# Nanobody designs against an actinomycete response regulator receiver domain

Target sequence: MRVLIVEDEPYLAEAIRHGLRLEAIAADIAGDGDTALELLGVNAYDIAVLDRDIPGPSGDAVAAHIVASGSGLPILMLTAADRLDDKATGSTTRRPDSSSALMTI

Starting nanobody (VHH): QVQLQESGGGLVQAGGSLRLSCVASGRPLSDLPNVWFRQAPGKERKFVAAIDDRKPSYAESVKGRFTISRDNAKNTVHLQMNSLKPEDTAVYYCHSYDIDTNEQYWGKGTQVTVSS

Predicted structure:
Amino acid sequence: MRVLIVEDEPYLAEAIRHGLRLEAIAADIAGDGDTALELLGVNAYDIAVLDRDIPGPSGDAVAAHIVASGSGLPILMLTAADRLDDKATGSTTRRPDSSSALMTI
Amino acid sequence: QVQLQESGGGLVQAGGSLRLSCVASGRPLSDLPNVWFRQAPGKERKFVAAIDDRKPSYAESVKGRFTISRDNAKNTVHLQMNSLKPEDTAVYYCHSYDIDTNEQYWGKGTQVTVSS
């Protein structure tokens, strides 16, 4: 199983990769949209963990690439709305109901 | 209803140039990321270039030769293709995606043929 992590905050990206490594799951990190699109073009992944707010192109553009490919690669969205201080609203970035599924962590 | 229409394809000799356009109706293209893909006969669809409100991105095979741009006043995305090679021969598709509604928008494609 191989995961692509698209996150420009390096401490968070490494924390996610470390957590996956404890479960014997390999992960690659892309710190911007350019790197994410490059890695998607050369490697096969089983899931993408994606922040919308990254240096360009945006996470939305990376998601567009993934869904257009028709690969069915599941997408797990990271949002600021999932931080502890936002729990009263319950707001999250919702996953679309496509073959490429998005989740808020 | 959102519709995308590509134009500007055709036959060109190797080393030549073409400019593709994608015109949207029903919604501003500036609201969504815009992506160009291409598909050669019998092959999988491949990424070419992407643009949103940040910097554009390109497939390695087209970097330095292709330029994506957006004209928000005309609701149009352009792909300037220079130094064309026979391996650039494909149908080129314009795509946009609304992540919040999970809606994909596709054009019908425009044929680009590069002769050696």
């Amino acid at each position: 199983m191989r995961v692509l992590i698209v996150e420009d905050e390096p401490y968070l990206a490494e924390a996610i990769r470390h957590g996956l490594r404890l479960e014997a799951i390999a992960a690659d990190i892309a710190g911007d949209g350019d790197t994410a699109l490059e890695l998607l073009g050369v490697n096969a992944y089983d899931i993408a963990v994606l922040d919308r707010d990254i240096p360009g192109p945006s996470g939305d553009a990376v998601a567009a690439h993934i869904v257009a490919s028709g690969s069915g690669l599941p997408i797990l969205m990271l949002t600021a709305a999932d931080r502890l201080d936002d729990k009263a609203t319950g707001s999250t970035t919702r996953r679309p109901d496509s073959s490429s599924a998005l989740m808020t962590i | 209803q959102v519709q995308l229409q590509e134009s500007g394809g055709g036959l060109v000799q190797a080393g030549g140039s073409l400019r593709l356009s994608c015109v949207a109706s029903g919604r501003p293209l500036s609201d969504l990321p815009n992506v160009w893909f291409r598909q050669a006969p019998g092959k999988e669809r491949k990424f070419v270039a992407a643009i949103d409100d940040r910097k554009p991105s390109y497939a390695e095979s087209v970097k330095g030769r292709f330029t994506i741009s957006r004209d928000n006043a005309k609701n149009t995305v352009h792909l300037q293709m220079n130094s064309l090679k026979p391996e650039d021969t494909a149908v080129y598709y314009c795509h946009s995606y609304d992540i919040d509604t999970n809606e994909q928008y596709w054009g019908k494609g425009t044929q680009v043929t590069v002769s050696s």

The site centred on a helical stretch of the target that included Asp60, Ala61, Ala63, Ala64, Val67 and Ala68. Beside it lay Met77, on a strand, and a loop carrying Arg52, Asp53, Pro57 and Ser58. The starting binder met this surface with all three CDR loops and part of its framework. Residues are numbered sequentially along each chain, not by an antibody scheme. All structures and outcomes here were computed rather than measured, and real binding may differ.

## 1. Positions 33, 35 and 97

Changing Pro33 to Arg, Val35 to Ser and Tyr97 to Ile greatly reduced predicted binding relative to the start, and no reliable pose emerged. The binder's Pro33 (CDR1) had rested on target Asp60, Ala61 and Ala64, and its Tyr97 (CDR3) on Ala63, Ala64 and Val67, while its Val35 only grazed the helix. Arginine may have been too bulky for this close fit, and isoleucine may have covered less of it.

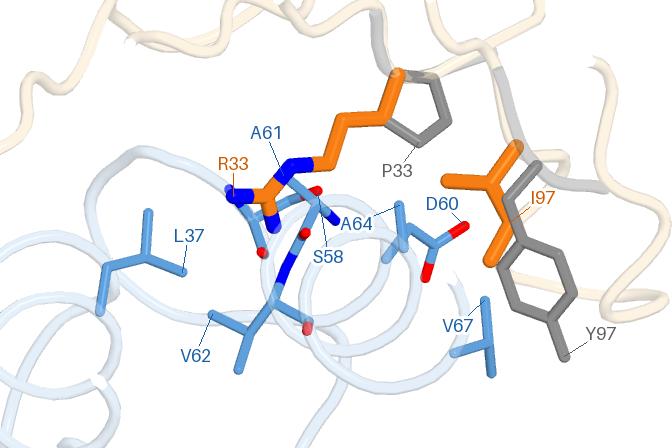
Pro33 to Arg and Tyr97 to Ile, overlaid on the earlier pose near target Asp60, Ala64 and Val67, with old side chains gray, new ones orange and target residues blue. The close-ups each come from a single predicted structure, whose polar contacts are dashed; the description keeps to bonds found in a majority of the models.

## 2. Positions 33, 99 and 101

With Pro33 to Val, Ile99 to Val and Thr101 to Ala, the design ranked better and became the running best. The binder's Val33 kept target Asp60 and Ala61 but lost Ala64. Its Val99 (CDR3) retained target Met77 and added Asp60, while position 101 made no lasting contact before or after. The pose shifted, giving binder Arg54 a salt bridge to target Asp60 but also bringing like charges together and costing two backbone hydrogen bonds. The valines may have allowed a better overall fit.

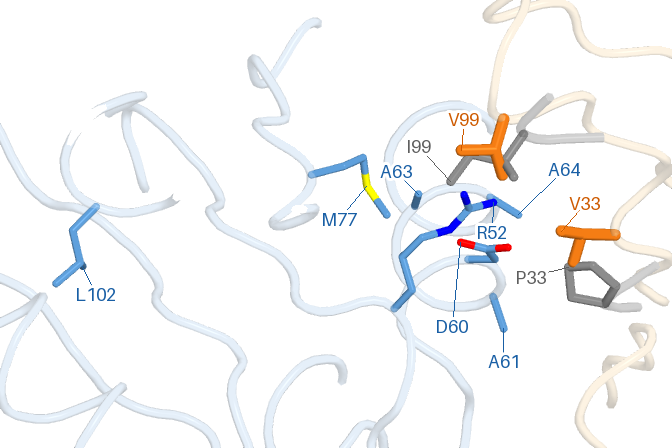
Ile99 to Val and Pro33 to Val, with target Asp60, Ala61 and Met77.

## 3. Positions 55, 97, 99 and 102

Lys55 to Asp, Tyr97 to Asn, Val99 to Tyr and Asn102 to Ser had a strongly negative predicted effect. The binder could not be placed with confidence. Its Lys55 (CDR2) had hydrogen-bonded to the backbone of target Ile54 and Gly56, which aspartate could not do in the same way. A small polar residue at binder position 97 probably also suited the nonpolar helix face poorly.

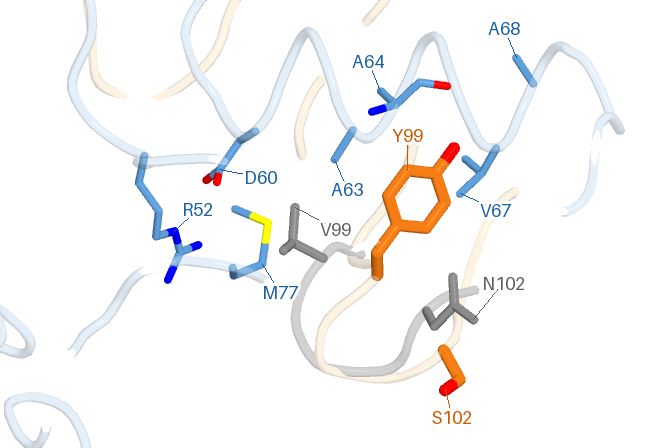
Val99 to Tyr and Asn102 to Ser, overlaid on the earlier pose near target Asp60, Val67 and Met77.

## 4. Positions 55, 57, 97 and 104

The design carrying Lys55 to Met, Ser57 to Trp, Tyr97 to Val and Gln104 to Phe ranked far worse. Its pose was uncertain. The binder's Lys55 and Gln104 had both hydrogen-bonded to target backbone, the latter at Val67, and their replacements had no polar group to do so. Tryptophan may also have crowded target Pro57, where the binder's small Ser57 had sat.

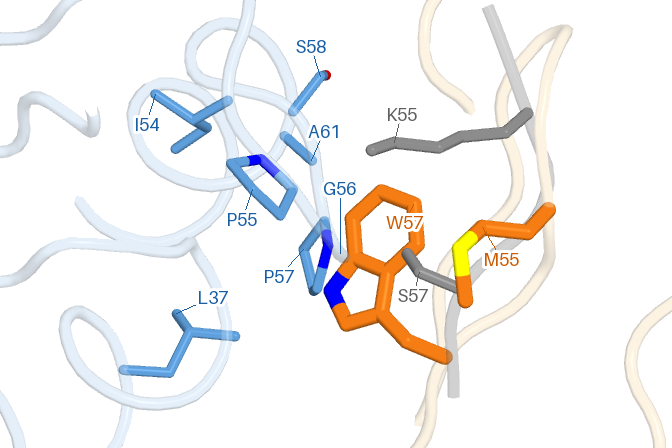
Lys55 to Met and Ser57 to Trp, with target Ile54, Gly56 and Pro57.

## 5. Positions 33, 57 and 58

After Val33 to Arg, Ser57 to Asn and Tyr58 to Trp, the binder was predicted to bind much more weakly, with no dependable pose. Its Val33 had lain against target Asp60 and Ala61, whereas its Tyr58 only brushed Asp34. As in design 1, any attraction between arginine and target Asp60 may have been outweighed by lack of room.

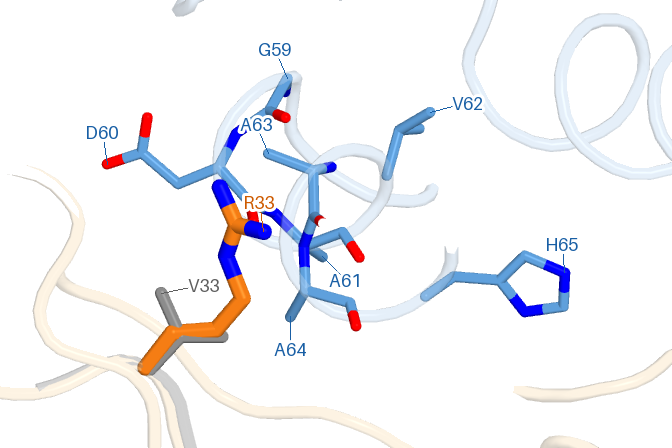
Val33 to Arg, overlaid on the earlier pose near target Asp60, Ala61 and Ala64.

## 6. Positions 54 and 104

Arg54 to Asp and Gln104 to Leu sharply reduced predicted binding. No clear pose was found. The binder's Arg54 (CDR2) had formed salt bridges with target Asp53 and Asp60, so aspartate there would probably be repelled. Leucine also removed the side chain through which binder Gln104 could hydrogen-bond to the backbone of target Val67.

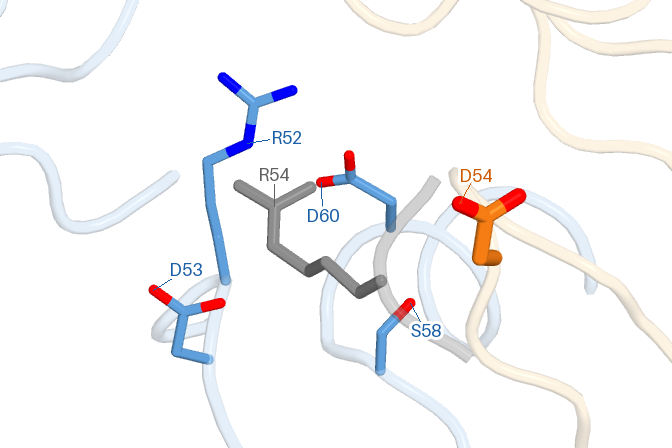
Arg54 to Asp, overlaid on the earlier pose near target Arg52, Asp53 and Asp60.

## 7. Positions 54 and 100

Arg54 to Tyr and Asp100 to Glu improved predicted binding, and this design replaced design 2 as the running best. The binder's Tyr54 gave up both salt bridges but packed against target Arg52, Asp53 and Ser58, without the former clash of charges with Arg52. In CDR3, binder Asp100 had hardly reached target Arg52, whereas the longer Glu100 formed a salt bridge with it. Both changes plausibly suited that arginine, and the gain came despite lost contacts with target Asp34 and Leu37.

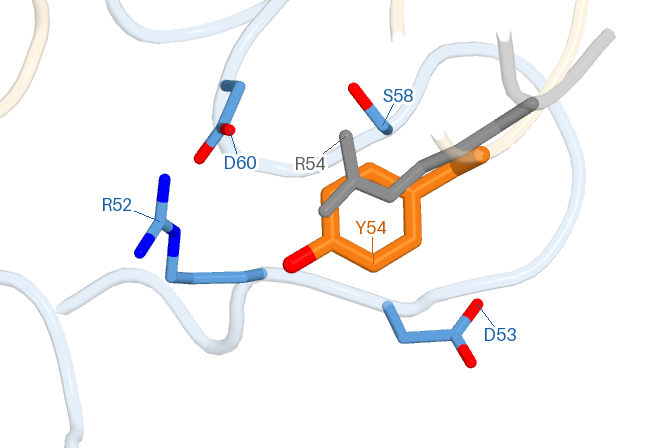
Arg54 to Tyr, with target Arg52, Asp53, Ser58 and Asp60.

## 8. Positions 54, 99, 100 and 101

Combining Tyr54 to Gly, Val99 to Ile, Glu100 to Asp and Ala101 to Gly gave a far worse ranking. The pose was left unresolved. Binder Ile99 and Asp100 had both been tolerated in the starting design, so suspicion fell more on the glycines. One removed the ring lying against the target's Arg52 loop, and the other may have loosened CDR3.

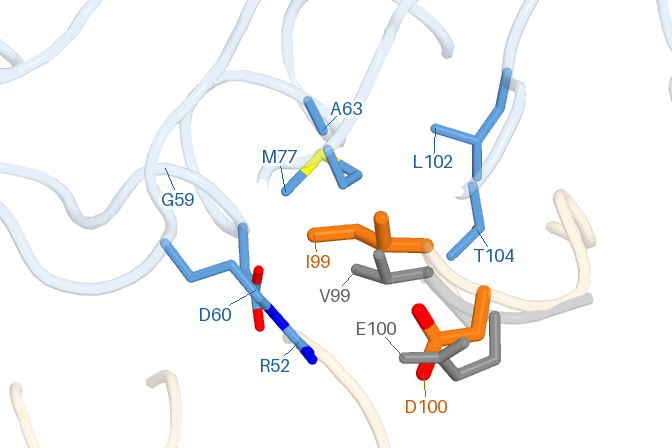
Val99 to Ile and Glu100 to Asp, overlaid on the earlier pose near target Arg52, Asp60 and Met77.

## 9. Positions 33 and 99

The predicted effect of Val33 to Trp and Val99 to Asn was strongly negative, and no trustworthy pose remained. In the running best, binder Val33 touched target Asp60 and Ala64, and binder Val99 touched Asp60 and Met77. Tryptophan was probably too large for the first spot, and asparagine a poor partner for methionine at the second.

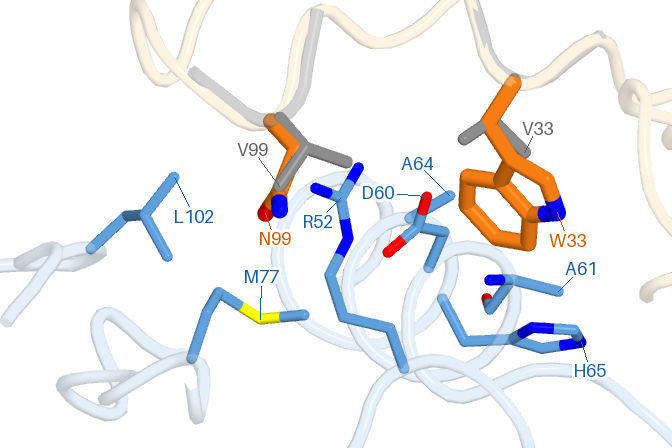
Val33 to Trp and Val99 to Asn, overlaid on the earlier pose near target Asp60, Ala64 and Met77.

## 10. Positions 35, 54, 97 and 102

With Val35 to Ile, Tyr54 to Pro, Tyr97 to Pro and Asn102 to Asp, predicted binding fell steeply. The binder had no well-defined placement. Its positions 35 and 102 had been peripheral, but its two tyrosines had covered the target's loop and helix. Proline removed those rings and may also have distorted the binder's backbone.

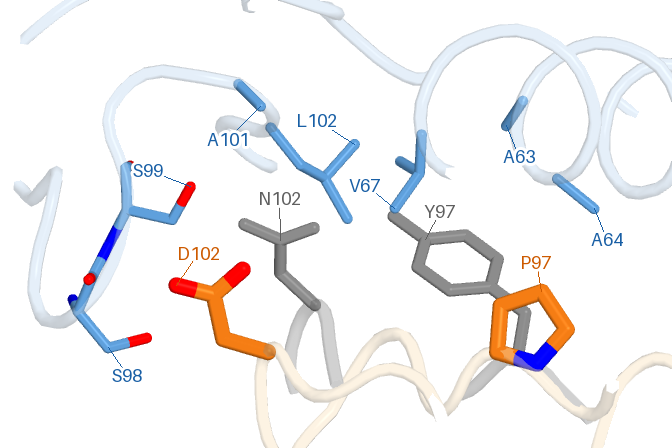
Tyr97 to Pro and Asn102 to Asp, overlaid on the earlier pose near target Ala63, Ala64 and Val67.

## 11. Positions 97 and 100

Tyr97 to Leu and Glu100 to Ala ranked worse than the running best. The binder's Leu97 still packed against target Ala63, Ala64 and Val67, suggesting that a sizeable aliphatic group could cover this patch. Binder Ala100, however, lost the salt bridge to target Arg52, and binder Val33 slipped off Ala64. The missing charge pair was a plausible cause, though a cost from leucine could not be excluded.

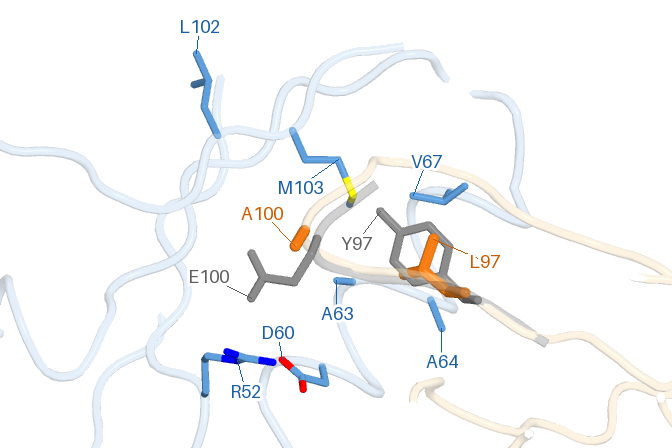
Tyr97 to Leu and Glu100 to Ala, with target Arg52, Ala63, Ala64 and Val67.

## 12. Positions 33, 57 and 100

A design with Val33 to Leu, Ser57 to Ile and Glu100 to Asp was predicted to bind far more weakly. It yielded no reliable pose. Two binder side chains grew where they already touched the target, position 33 at Asp60 and Ala64 and position 57 at Pro57, so crowding was a possible cause. The shorter acid may also have reached target Arg52 less well.

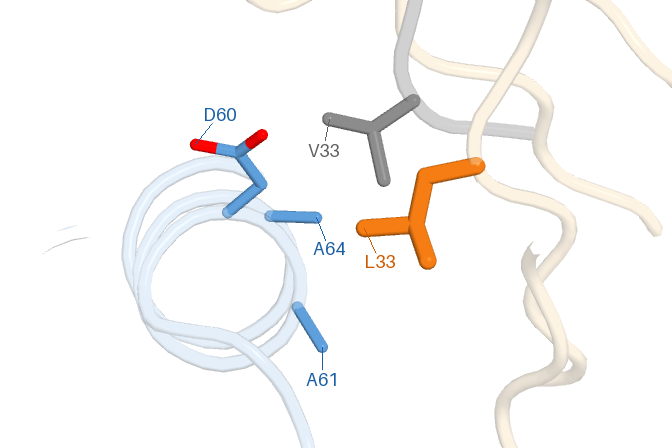
Val33 to Leu, with target Asp60, Ala61 and Ala64.

## 13. Positions 33, 50 and 55

Val33 to Ser, Ala50 to Glu and Lys55 to Arg ranked far worse, leaving the pose in doubt. The binder's Ala50 (CDR2) had just reached target Ala61, and glutamate would bring a charge to that nonpolar spot, near Asp60. Serine probably packed less well than valine on the helix, and arginine may not have reproduced the lysine's bonds to the target backbone.

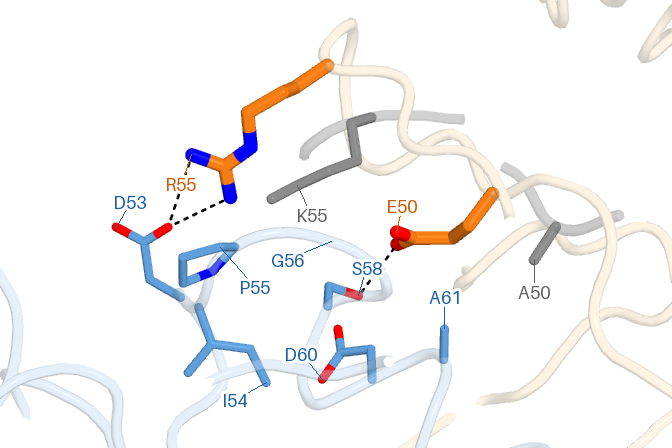
Lys55 to Arg and Ala50 to Glu, with target Ile54, Gly56, Asp60 and Ala61.

## 14. Positions 28, 50, 55 and 95

Pro28 to Thr, Ala50 to Pro, Lys55 to Gly and His95 to Phe improved predicted binding, and all four were carried into a new running best. The binder's Pro50 now packed on target Ala61, and its framework Phe47 regained Leu37. Binder Phe95 (CDR3) covered target Ala64 and Ala68 as histidine had, with a less polar ring that probably suited their methyl groups. Binder position 28 stayed out of steady contact. Its Gly55 lost the lysine's hydrogen bonds, which were evidently dispensable in this combination.

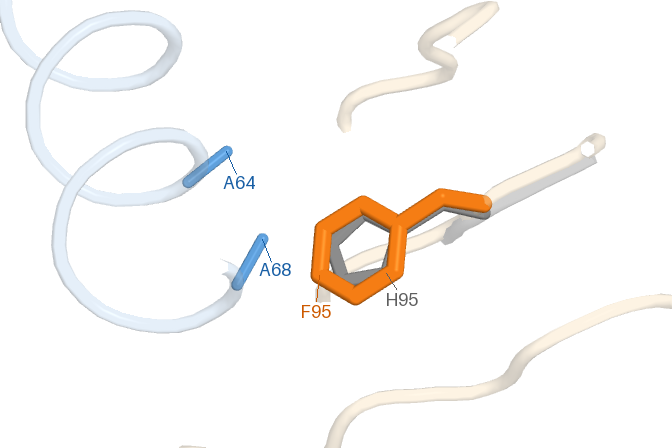
His95 to Phe, with target Ala64 and Ala68.

## 15. Positions 54 and 97

Changing Tyr54 to Ser and Tyr97 to Thr greatly reduced predicted binding. The binder's Ser54 lost target Arg52 and Asp53 and only skimmed Ser58, while its Thr97 kept Ala64 alone. The pose shifted, and binder Val99 left target Asp60 for Ala63 and Val67. The small side chains apparently could not replace the surface covered by the rings.

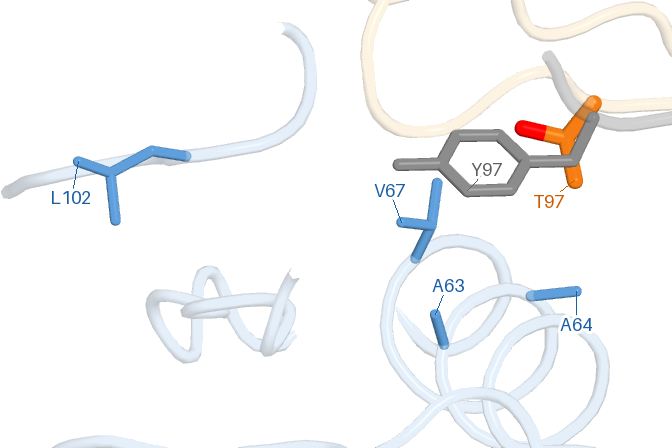
Tyr97 to Thr, with target Ala63, Ala64 and Val67.

## 16. Positions 50 and 99

Pro50 to Leu and Val99 to Gly had a large negative predicted effect. The binder's Leu50 still met target Ala61, but its Gly99 lost Met77 and only grazed Arg52 and Asp60. The pose moved, and binder Tyr54 left target Arg52 and Asp53 for Gly56. Either the gap at binder position 99 or the added bulk at 50 could have driven that shift.

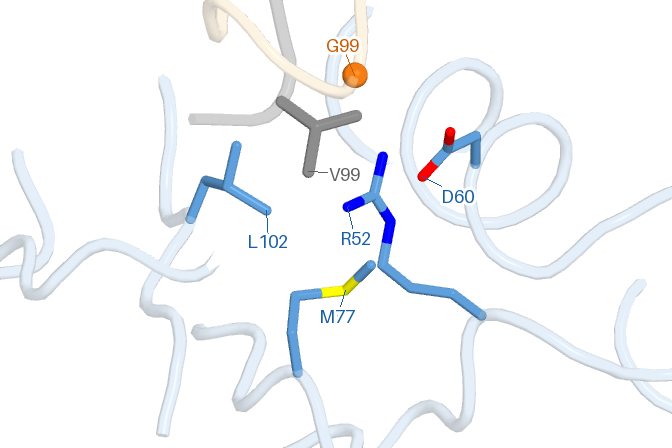
Val99 to Gly, with target Arg52, Asp60 and Met77.

## The overall best design

Design 14, which included the changes from designs 2 and 7, was the overall best. It ranked far better than the start and had a confidently predicted interface.

Final sequence: QVQLQESGGGLVQAGGSLRLSCVASGRTLSDLVNVWFRQAPGKERKFVAPIDDYGPSYAESVKGRFTISRDNAKNTVHLQMNSLKPEDTAVYYCFSYDVEANEQYWGKGTQVTVSS

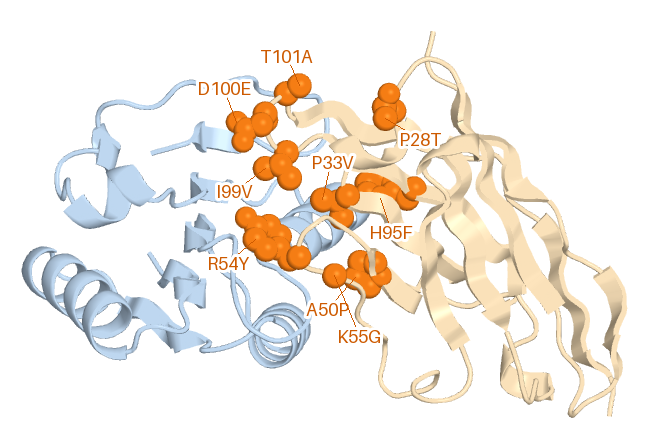
The whole final complex, with the target pale blue, the binder pale orange and side chains that differ from the start shown as orange spheres.

## What the predictions favored

Every design combined several changes, so preferences at single positions remain inferences. The predictions favored nonpolar cover for the target's alanine-rich helix. Large binder side chains supplied much of it: Tyr97 on target Ala63, Ala64 and Val67, Phe95 on Ala64 and Ala68, and framework Phe37 and Trp106 on Ala68. Closer fits suited compact residues, with binder Val33 and Pro50 at target Ala61 and binder Val99 between Asp60 and Met77.

At the target's loop, the predictions favored an aromatic ring at binder position 54, a long acid at 100 to pair with target Arg52, and a small serine at 57 against target Pro57.

The changes to avoid, judging by the designs that ranked worse, were bulky or polar residues at binder position 33, enlargement at 57, small residues at 54 or 97, and loss of the compact nonpolar side chain at 99. Negative charge at binder position 50 or 54, near the target's aspartates, was likewise disfavored.